The target was a dirigent protein from Sinopodophyllum hexandrum.

Target sequence: PRQKLKQRIPCKQLVLYFHDVVYNGHNKANATASIVGAPQGADLVKLAGENHFGNVVVFDDPITLDNNFHSPPVGRAQGLYVYDKKDTFHSWLSFSFTLNTTMHQGTLIFMGADPILIKNRDITVVGGTGDFFMARGIATIATDSYEGEVYFRLKVDIKLYECW

Starting binder, a nanobody (VHH): QVQLVESGGGLVQAGGSLRLSCAASGSVNDIIQIGWYRQAPGKQRELVAAIGLLGSIRYADSVKGRFTISRGNAKNTVYLQMNSLSVEDTAVYYCAAKGYADDDEDPDLDNVDYWGQGTQVTVSS

Predicted starting complex, target first:
Amino acid sequence: PRQKLKQRIPCKQLVLYFHDVVYNGHNKANATASIVGAPQGADLVKLAGENHFGNVVVFDDPITLDNNFHSPPVGRAQGLYVYDKKDTFHSWLSFSFTLNTTMHQGTLIFMGADPILIKNRDITVVGGTGDFFMARGIATIATDSYEGEVYFRLKVDIKLYECW
Amino acid sequence: QVQLVESGGGLVQAGGSLRLSCAASGSVNDIIQIGWYRQAPGKQRELVAAIGLLGSIRYADSVKGRFTISRGNAKNTVYLQMNSLSVEDTAVYYCAAKGYADDDEDPDLDNVDYWGQGTQVTVSS
Repeated sequence: PRQKLKQRIPCKQLVLYFHDVVYNGHNKANATASIVGAPQGADLVKLAGENHFGNVVVFDDPITLDNNFHSPPVGRAQGLYVYDKKDTFHSWLSFSFTLNTTMHQGTLIFMGADPILIKNRDITVVGGTGDFFMARGIATIATDSYEGEVYFRLKVDIKLYECW
Repeated sequence: QVQLVESGGGLVQAGGSLRLSCAASGSVNDIIQIGWYRQAPGKQRELVAAIGLLGSIRYADSVKGRFTISRGNAKNTVYLQMNSLSVEDTAVYYCAAKGYADDDEDPDLDNVDYWGQGTQVTVSS
């Protein structure tokens, strides 16, 4: 049963996109992510198994203000995701945004479960640096677009509830 | 709002092959799985094959090794290559799609959200 939560007003909100291009053996020049762990016997140029359980991917993805992969990046999203559920398609994320724009300079740190088959899912903002000093909040992640097993674009709606 | 249009059905001799096509339109980025179900006369509609996010593929046991599901060059088109057909494959074949869940529970991938109108496949002996 779902508890009612008292609504809070965020002190800062940002909507950003990041673009994950997984190395598939053929796209080295464009890849931003690499499979670094897999179940025994699987290769590292594609995600293994129906639910990809046991695969680990590291990434260094461009961040953009709009949903266009070719827009000039405003920062980098860096970290990892693991497929961590045997019976459904589910991941766990640990990553940072490093932003360097005229409006924002600093980092935001994100951690938590990513139930990928749900359209909008929440992950925690566990900290930050620079303009995001000691930030705490919630980011709502949506899969904005995908192409096969290679390209994945995430829309991240960031709401900070502790701002300094 | 997803619309699915099938094509490629028809009459074929046992041992023969057919290729079905499904074109999806509308909110195609909301689809997490697209594939084929079939319904023989007097039977329940059953999964044949489906392809999902990041390329996962499911097949019914009765079609493994004979049928192949794939995506076309346009990523909103799905094909079912059916080889070594037998009279037991006679059915109406439906394109079917599942969208993202709107709550915080994992979706039931067999609870289909969108259906095509169906295409008849008849295998003669």

The site on the target comprised the loop I116–K119 with neighbouring P115, a strand and loop region spanning T143–F152, residues between Y83 and H90, and H52. The nanobody met it with all three CDRs. Numbering is sequential along each chain and follows no antibody scheme. All structures were computed, and each change in binding reflects how a structure prediction model rated that variant's interface, with nothing measured. Each variant carried one substitution in the template, meaning the best binder so far.

The first substitution was G55H in CDR2, where the glycine only grazed target E149. Predicted binding was essentially unchanged, and the template stayed. The histidine lay against E149 and hydrogen-bonded to it, while binder R58 gained a salt bridge to target E50. However, binder L54 lost target H52 and F89, and binder Y100 lost target L117, so gains and losses may have cancelled.

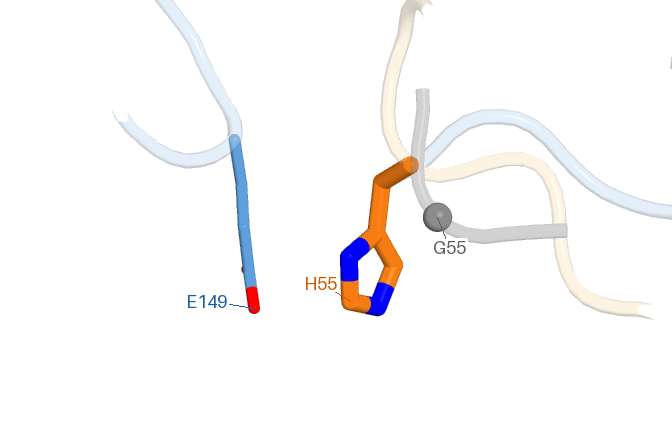
G55H beside target E149, with the old side chain in gray, the new one in orange and target residues in blue. Only one of the repeated predictions is pictured each time, with dashes for its possible hydrogen bonds; the text follows the consensus of the predictions, so the two can differ.

I32V shortened a CDR1 side chain that rested on target L117. It was predicted to be neutral and was not kept. Valine still reached L117, suggesting that either branched side chain could serve. Elsewhere, binder D30 lost its salt bridge to target K119, and the CDR2 contacts around target H52 rearranged.

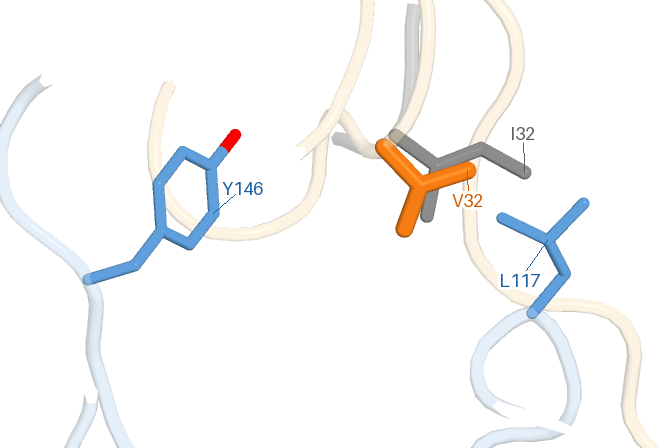
I32V with target L117 and Y146.

In CDR3, P107I replaced a proline that also lay against target L117. This variant came out far behind in the prediction. It could not be placed reliably on the target, so no new contacts could be read. Isoleucine is hydrophobic too, so the missing property may have been the proline ring's restraint on the backbone, which could help shape CDR3.

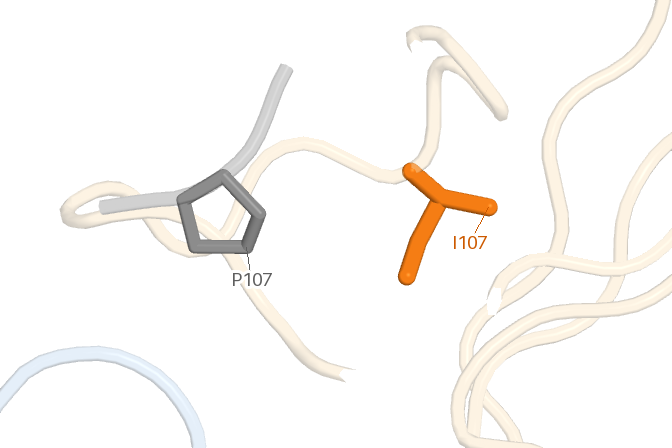
P107I, with the template laid onto the variant's pose.

Y100F removed the hydroxyl from a CDR3 ring that sat against target L117, I118 and K119. The modelled interaction got much stronger, and this variant became the template. Phenylalanine kept those contacts and added target T143. A hydroxyl is costly to bury without a hydrogen-bond partner, and the plain ring probably settled more easily among these largely aliphatic side chains.

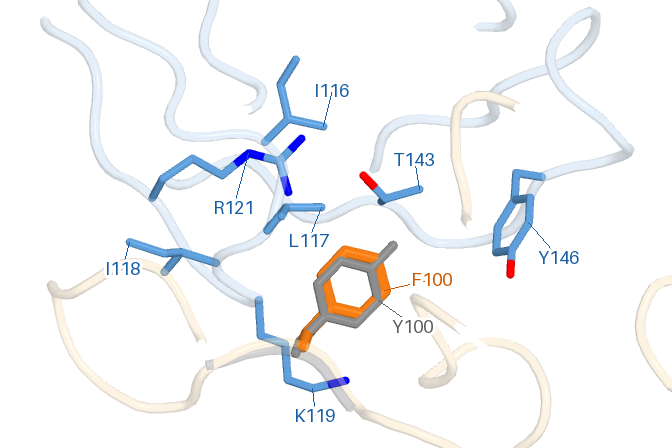
Y100F among target I116, L117, I118, K119, R121, T143 and Y146.

Next came L53M in CDR2, where the leucine now touched target Y146 and F152. Predicted binding was slightly improved, and M53 was carried forward. Methionine touched only Y146, and binder L54 no longer lay against target H52, so the contacts did not explain the gain. A flexible, unbranched chain may simply have fitted more comfortably beside the tyrosine.

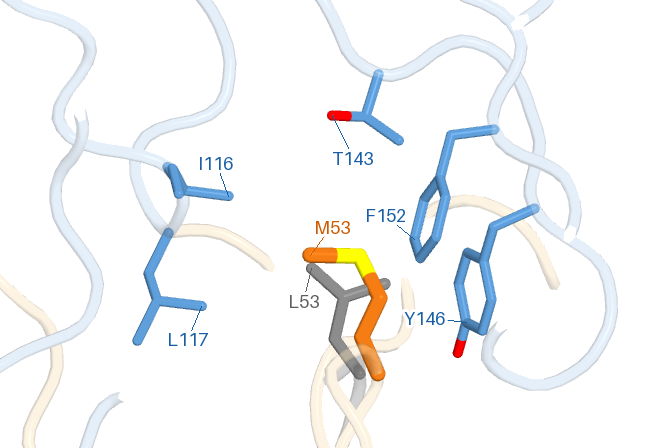
L53M with target I116, L117, T143, Y146 and F152.

D102Y put an aromatic ring in place of a CDR3 aspartate that had only marginal contact with target K119. It was predicted to diminish binding severely, and no dependable bound arrangement emerged. The aspartate may have supported the loop's conformation or offered favourable charge near the lysine, or tyrosine may have been too bulky. Sparse contact did not make this position free to change.

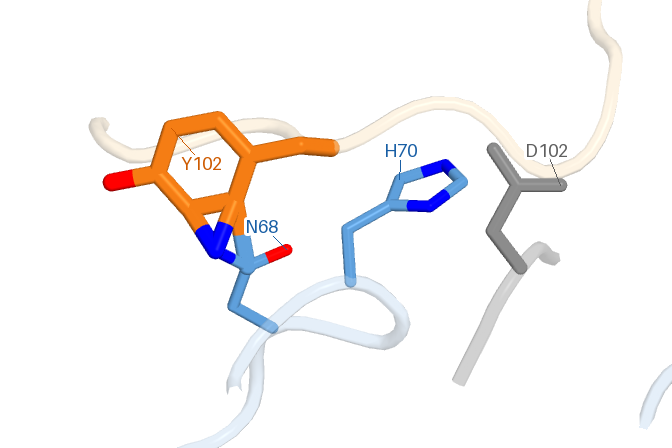
D102Y with target N68 and H70, the template laid onto the variant's pose.

D106S changed another CDR3 aspartate, which had paired with target K85 in the starting design but touched only target T88 in the template. The variant came out ahead in the prediction and became the template. Serine stayed against T88, while binder E105 gained a salt bridge to target K85, a backbone hydrogen bond to T88 and contact with target P115. A smaller, uncharged neighbour probably let the glutamate take up this position.

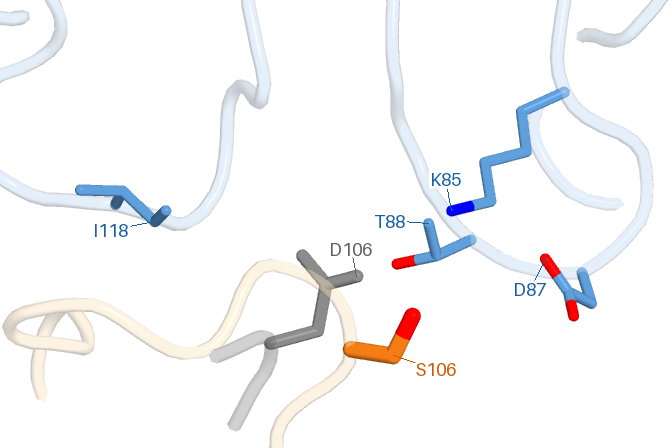
D106S near target K85, D87, T88 and I118.

A101L enlarged a CDR3 residue whose backbone hydrogen-bonded to the backbones of target L117 and K119. Predicted binding was reduced, so alanine stayed. Leucine leaned on L117 and kept that hydrogen bond, but the bond to K119 disappeared, and binder E105 lost its hold on target K85, T88 and P115. The extra bulk seemed to have pushed CDR3 out of its close fit.

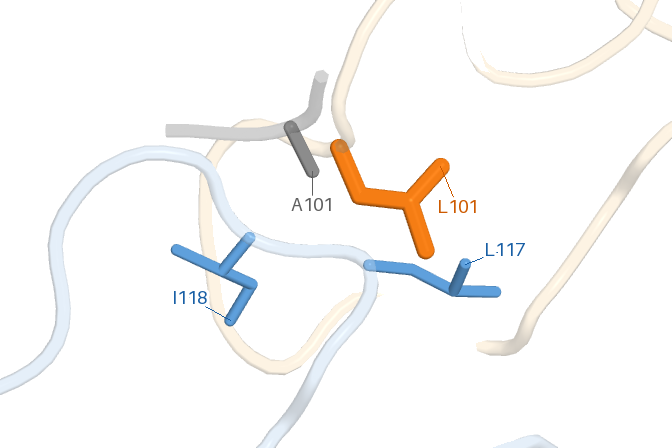
A101L beside target L117 and I118.

M53F returned to the CDR2 methionine resting on target Y146. The modelled interaction stayed about as strong, and methionine was retained. The ring reached both Y146 and target F152, and binder K75 gained contact with Y146, but binder L54 lost target I116. There appeared to be room for an aromatic residue, though no net reward for it.

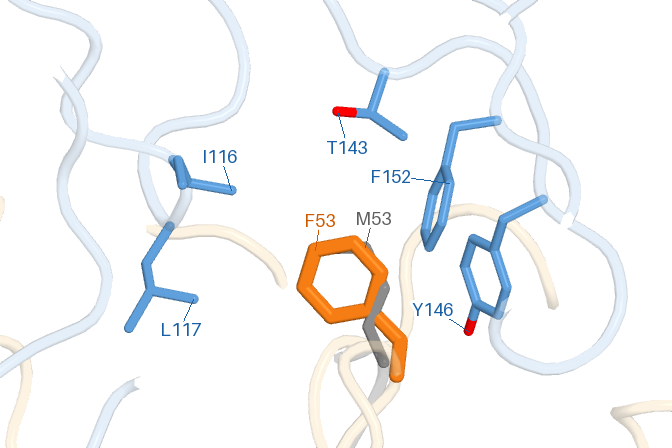
M53F with target I116, L117, T143, Y146 and F152.

The adjacent substitution L54F altered a leucine that nestled against target F89, I116 and F152 and made a backbone hydrogen bond to target H52. It came out level in the prediction and was not adopted. Phenylalanine kept the same hydrophobic partners and lay against H52 without the hydrogen bond. Leucine apparently covered this aromatic patch well enough already.

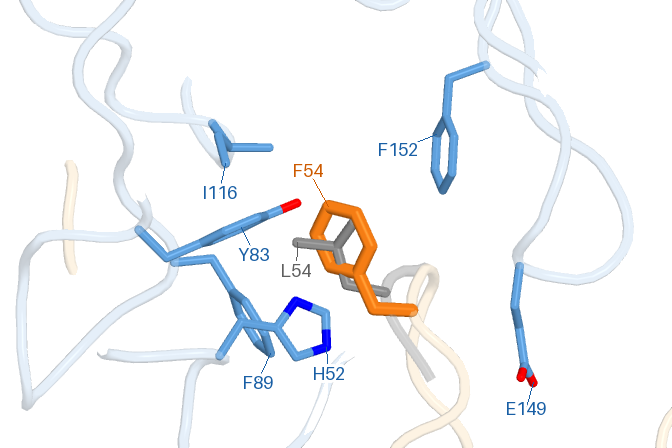
L54F among target H52, Y83, F89, I116, E149 and F152.

M53I placed a beta-branched side chain where methionine met target Y146. This was predicted to be slightly deleterious. Isoleucine still touched Y146, and binder L54 gained contact with target H52, but the salt bridge from binder D30 to target K119 was lost. With leucine and isoleucine both a little behind methionine, and phenylalanine level with it, shape seemed to matter more than size here.

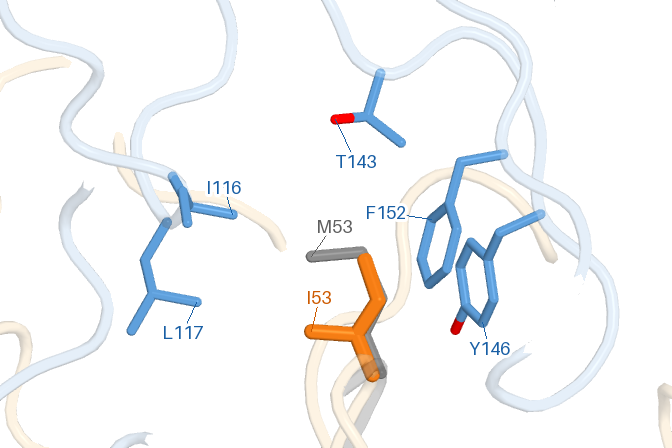
M53I with target I116, L117, T143, Y146 and F152.

In CDR1, I31L exchanged a residue that made a backbone hydrogen bond to target Y146. Predicted binding was unchanged, as was the template. Leucine made the same bond, consistent with a main-chain contact that depended little on which isomer supplied the side chain.

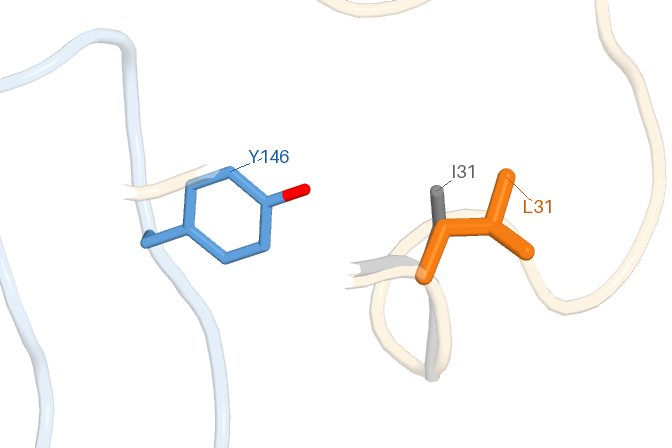
I31L beside target Y146.

N29S shortened a CDR1 asparagine that hydrogen-bonded to the backbone of target D144 and to target S145, against which it also lay. The substitution was predicted to be neutral, and asparagine stayed. Serine preserved the interactions with S145 but not the bond to D144, while binder A74 gained contact with target E147. The lost bond was probably either minor or compensated.

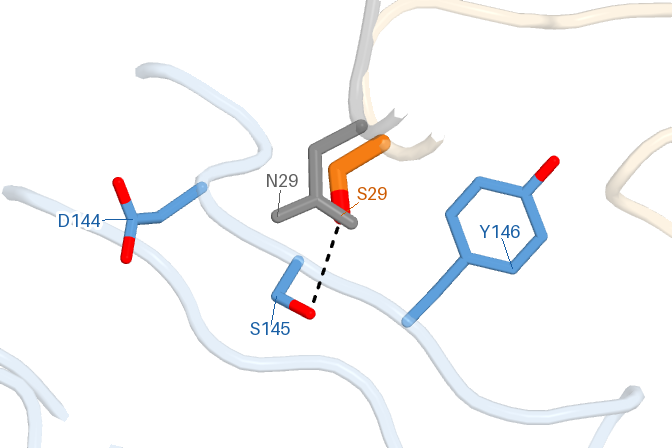
N29S near target D144, S145 and Y146.

E105D took one methylene from the CDR3 glutamate, which formed a salt bridge with target K85, made a backbone hydrogen bond to target T88 and lay along target P115 and I118. The modelled interaction got weaker. Aspartate retained the salt bridge, the hydrogen bond and the contact with I118, but no longer reached P115. Charge alone therefore seemed insufficient, with glutamate's length likely giving a better fit.

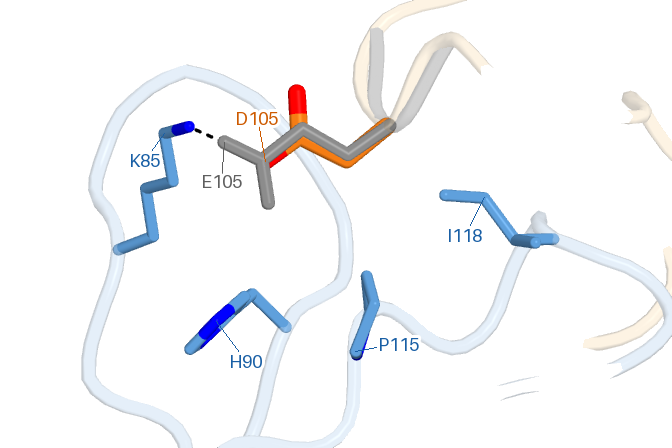
E105D with target K85, H90, P115 and I118.

E105L made the same residue hydrophobic, removing the carboxylate that paired with target K85. Predicted binding was sharply reduced. Leucine merely brushed target I118, the contacts with K85, T88 and P115 were gone, and binder N29 lost its hydrogen bond to target S145. Together with E105D, this suggested that the position needed both charge and reach.

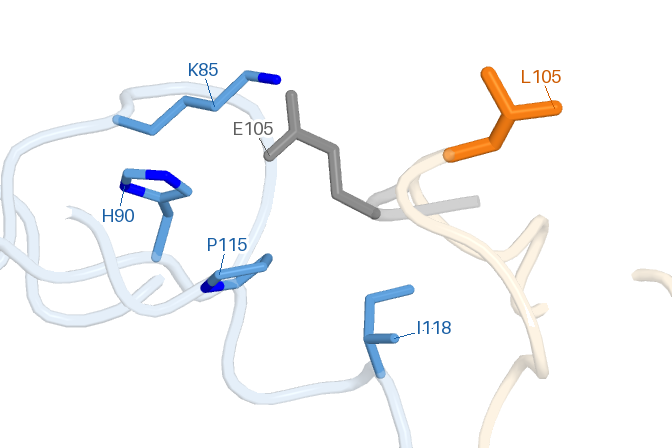
E105L with target K85, H90, P115 and I118.

G55Y placed a large ring at the CDR2 glycine that skimmed target E149. The variant came out behind in the prediction. Tyrosine rested on E149 without the hydrogen bond that histidine had made, and other contacts were gained, so the contacts gave no clear explanation. One possibility is that a ring here carried a cost that histidine's polar interaction offset and tyrosine did not.

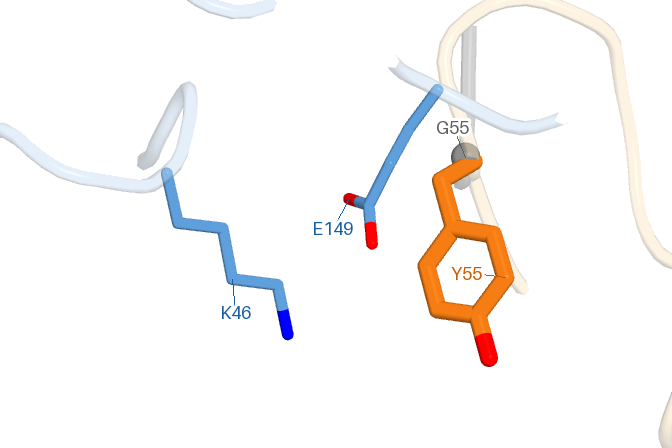
G55Y near target K46 and E149.

The best design overall combined Y100F, L53M and D106S. It came out far ahead of the starting nanobody in the prediction, and its interface was modelled with confidence.

Final sequence: QVQLVESGGGLVQAGGSLRLSCAASGSVNDIIQIGWYRQAPGKQRELVAAIGMLGSIRYADSVKGRFTISRGNAKNTVYLQMNSLSVEDTAVYYCAAKGFADDDESPDLDNVDYWGQGTQVTVSS

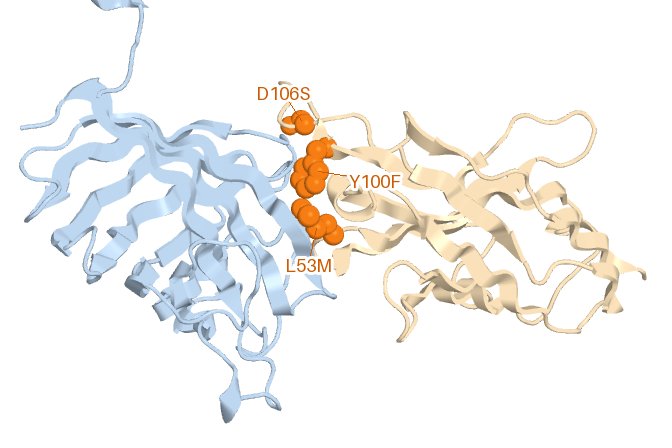
The whole final complex, with the target in pale blue, the binder in pale orange and the side chains that differ from the start as orange spheres.

Against this target, the predictions favoured a CDR3 fitted closely to the target's L117–K119 stretch. That meant phenylalanine rather than tyrosine at binder position 100, a small residue at 101 to allow backbone pairing, and proline at 107. They also favoured glutamate at binder position 105, long enough to pair with target K85 while lying along P115 and I118, and a small, uncharged serine beside it at 106.

In CDR2, the predictions favoured hydrophobic side chains facing the target's aromatic residues: methionine or phenylalanine at 53 against target Y146, and leucine or phenylalanine at 54 against target F89, I116 and F152. CDR1 supplied hydrogen bonds to target D144–Y146 and a salt bridge to target K119, and tolerated conservative substitutions at 29, 31 and 32. The binder substitutions most to be avoided for predicted binding were P107I, D102Y and E105L, followed by leucine at 101, the shorter acid at 105 and tyrosine at 55.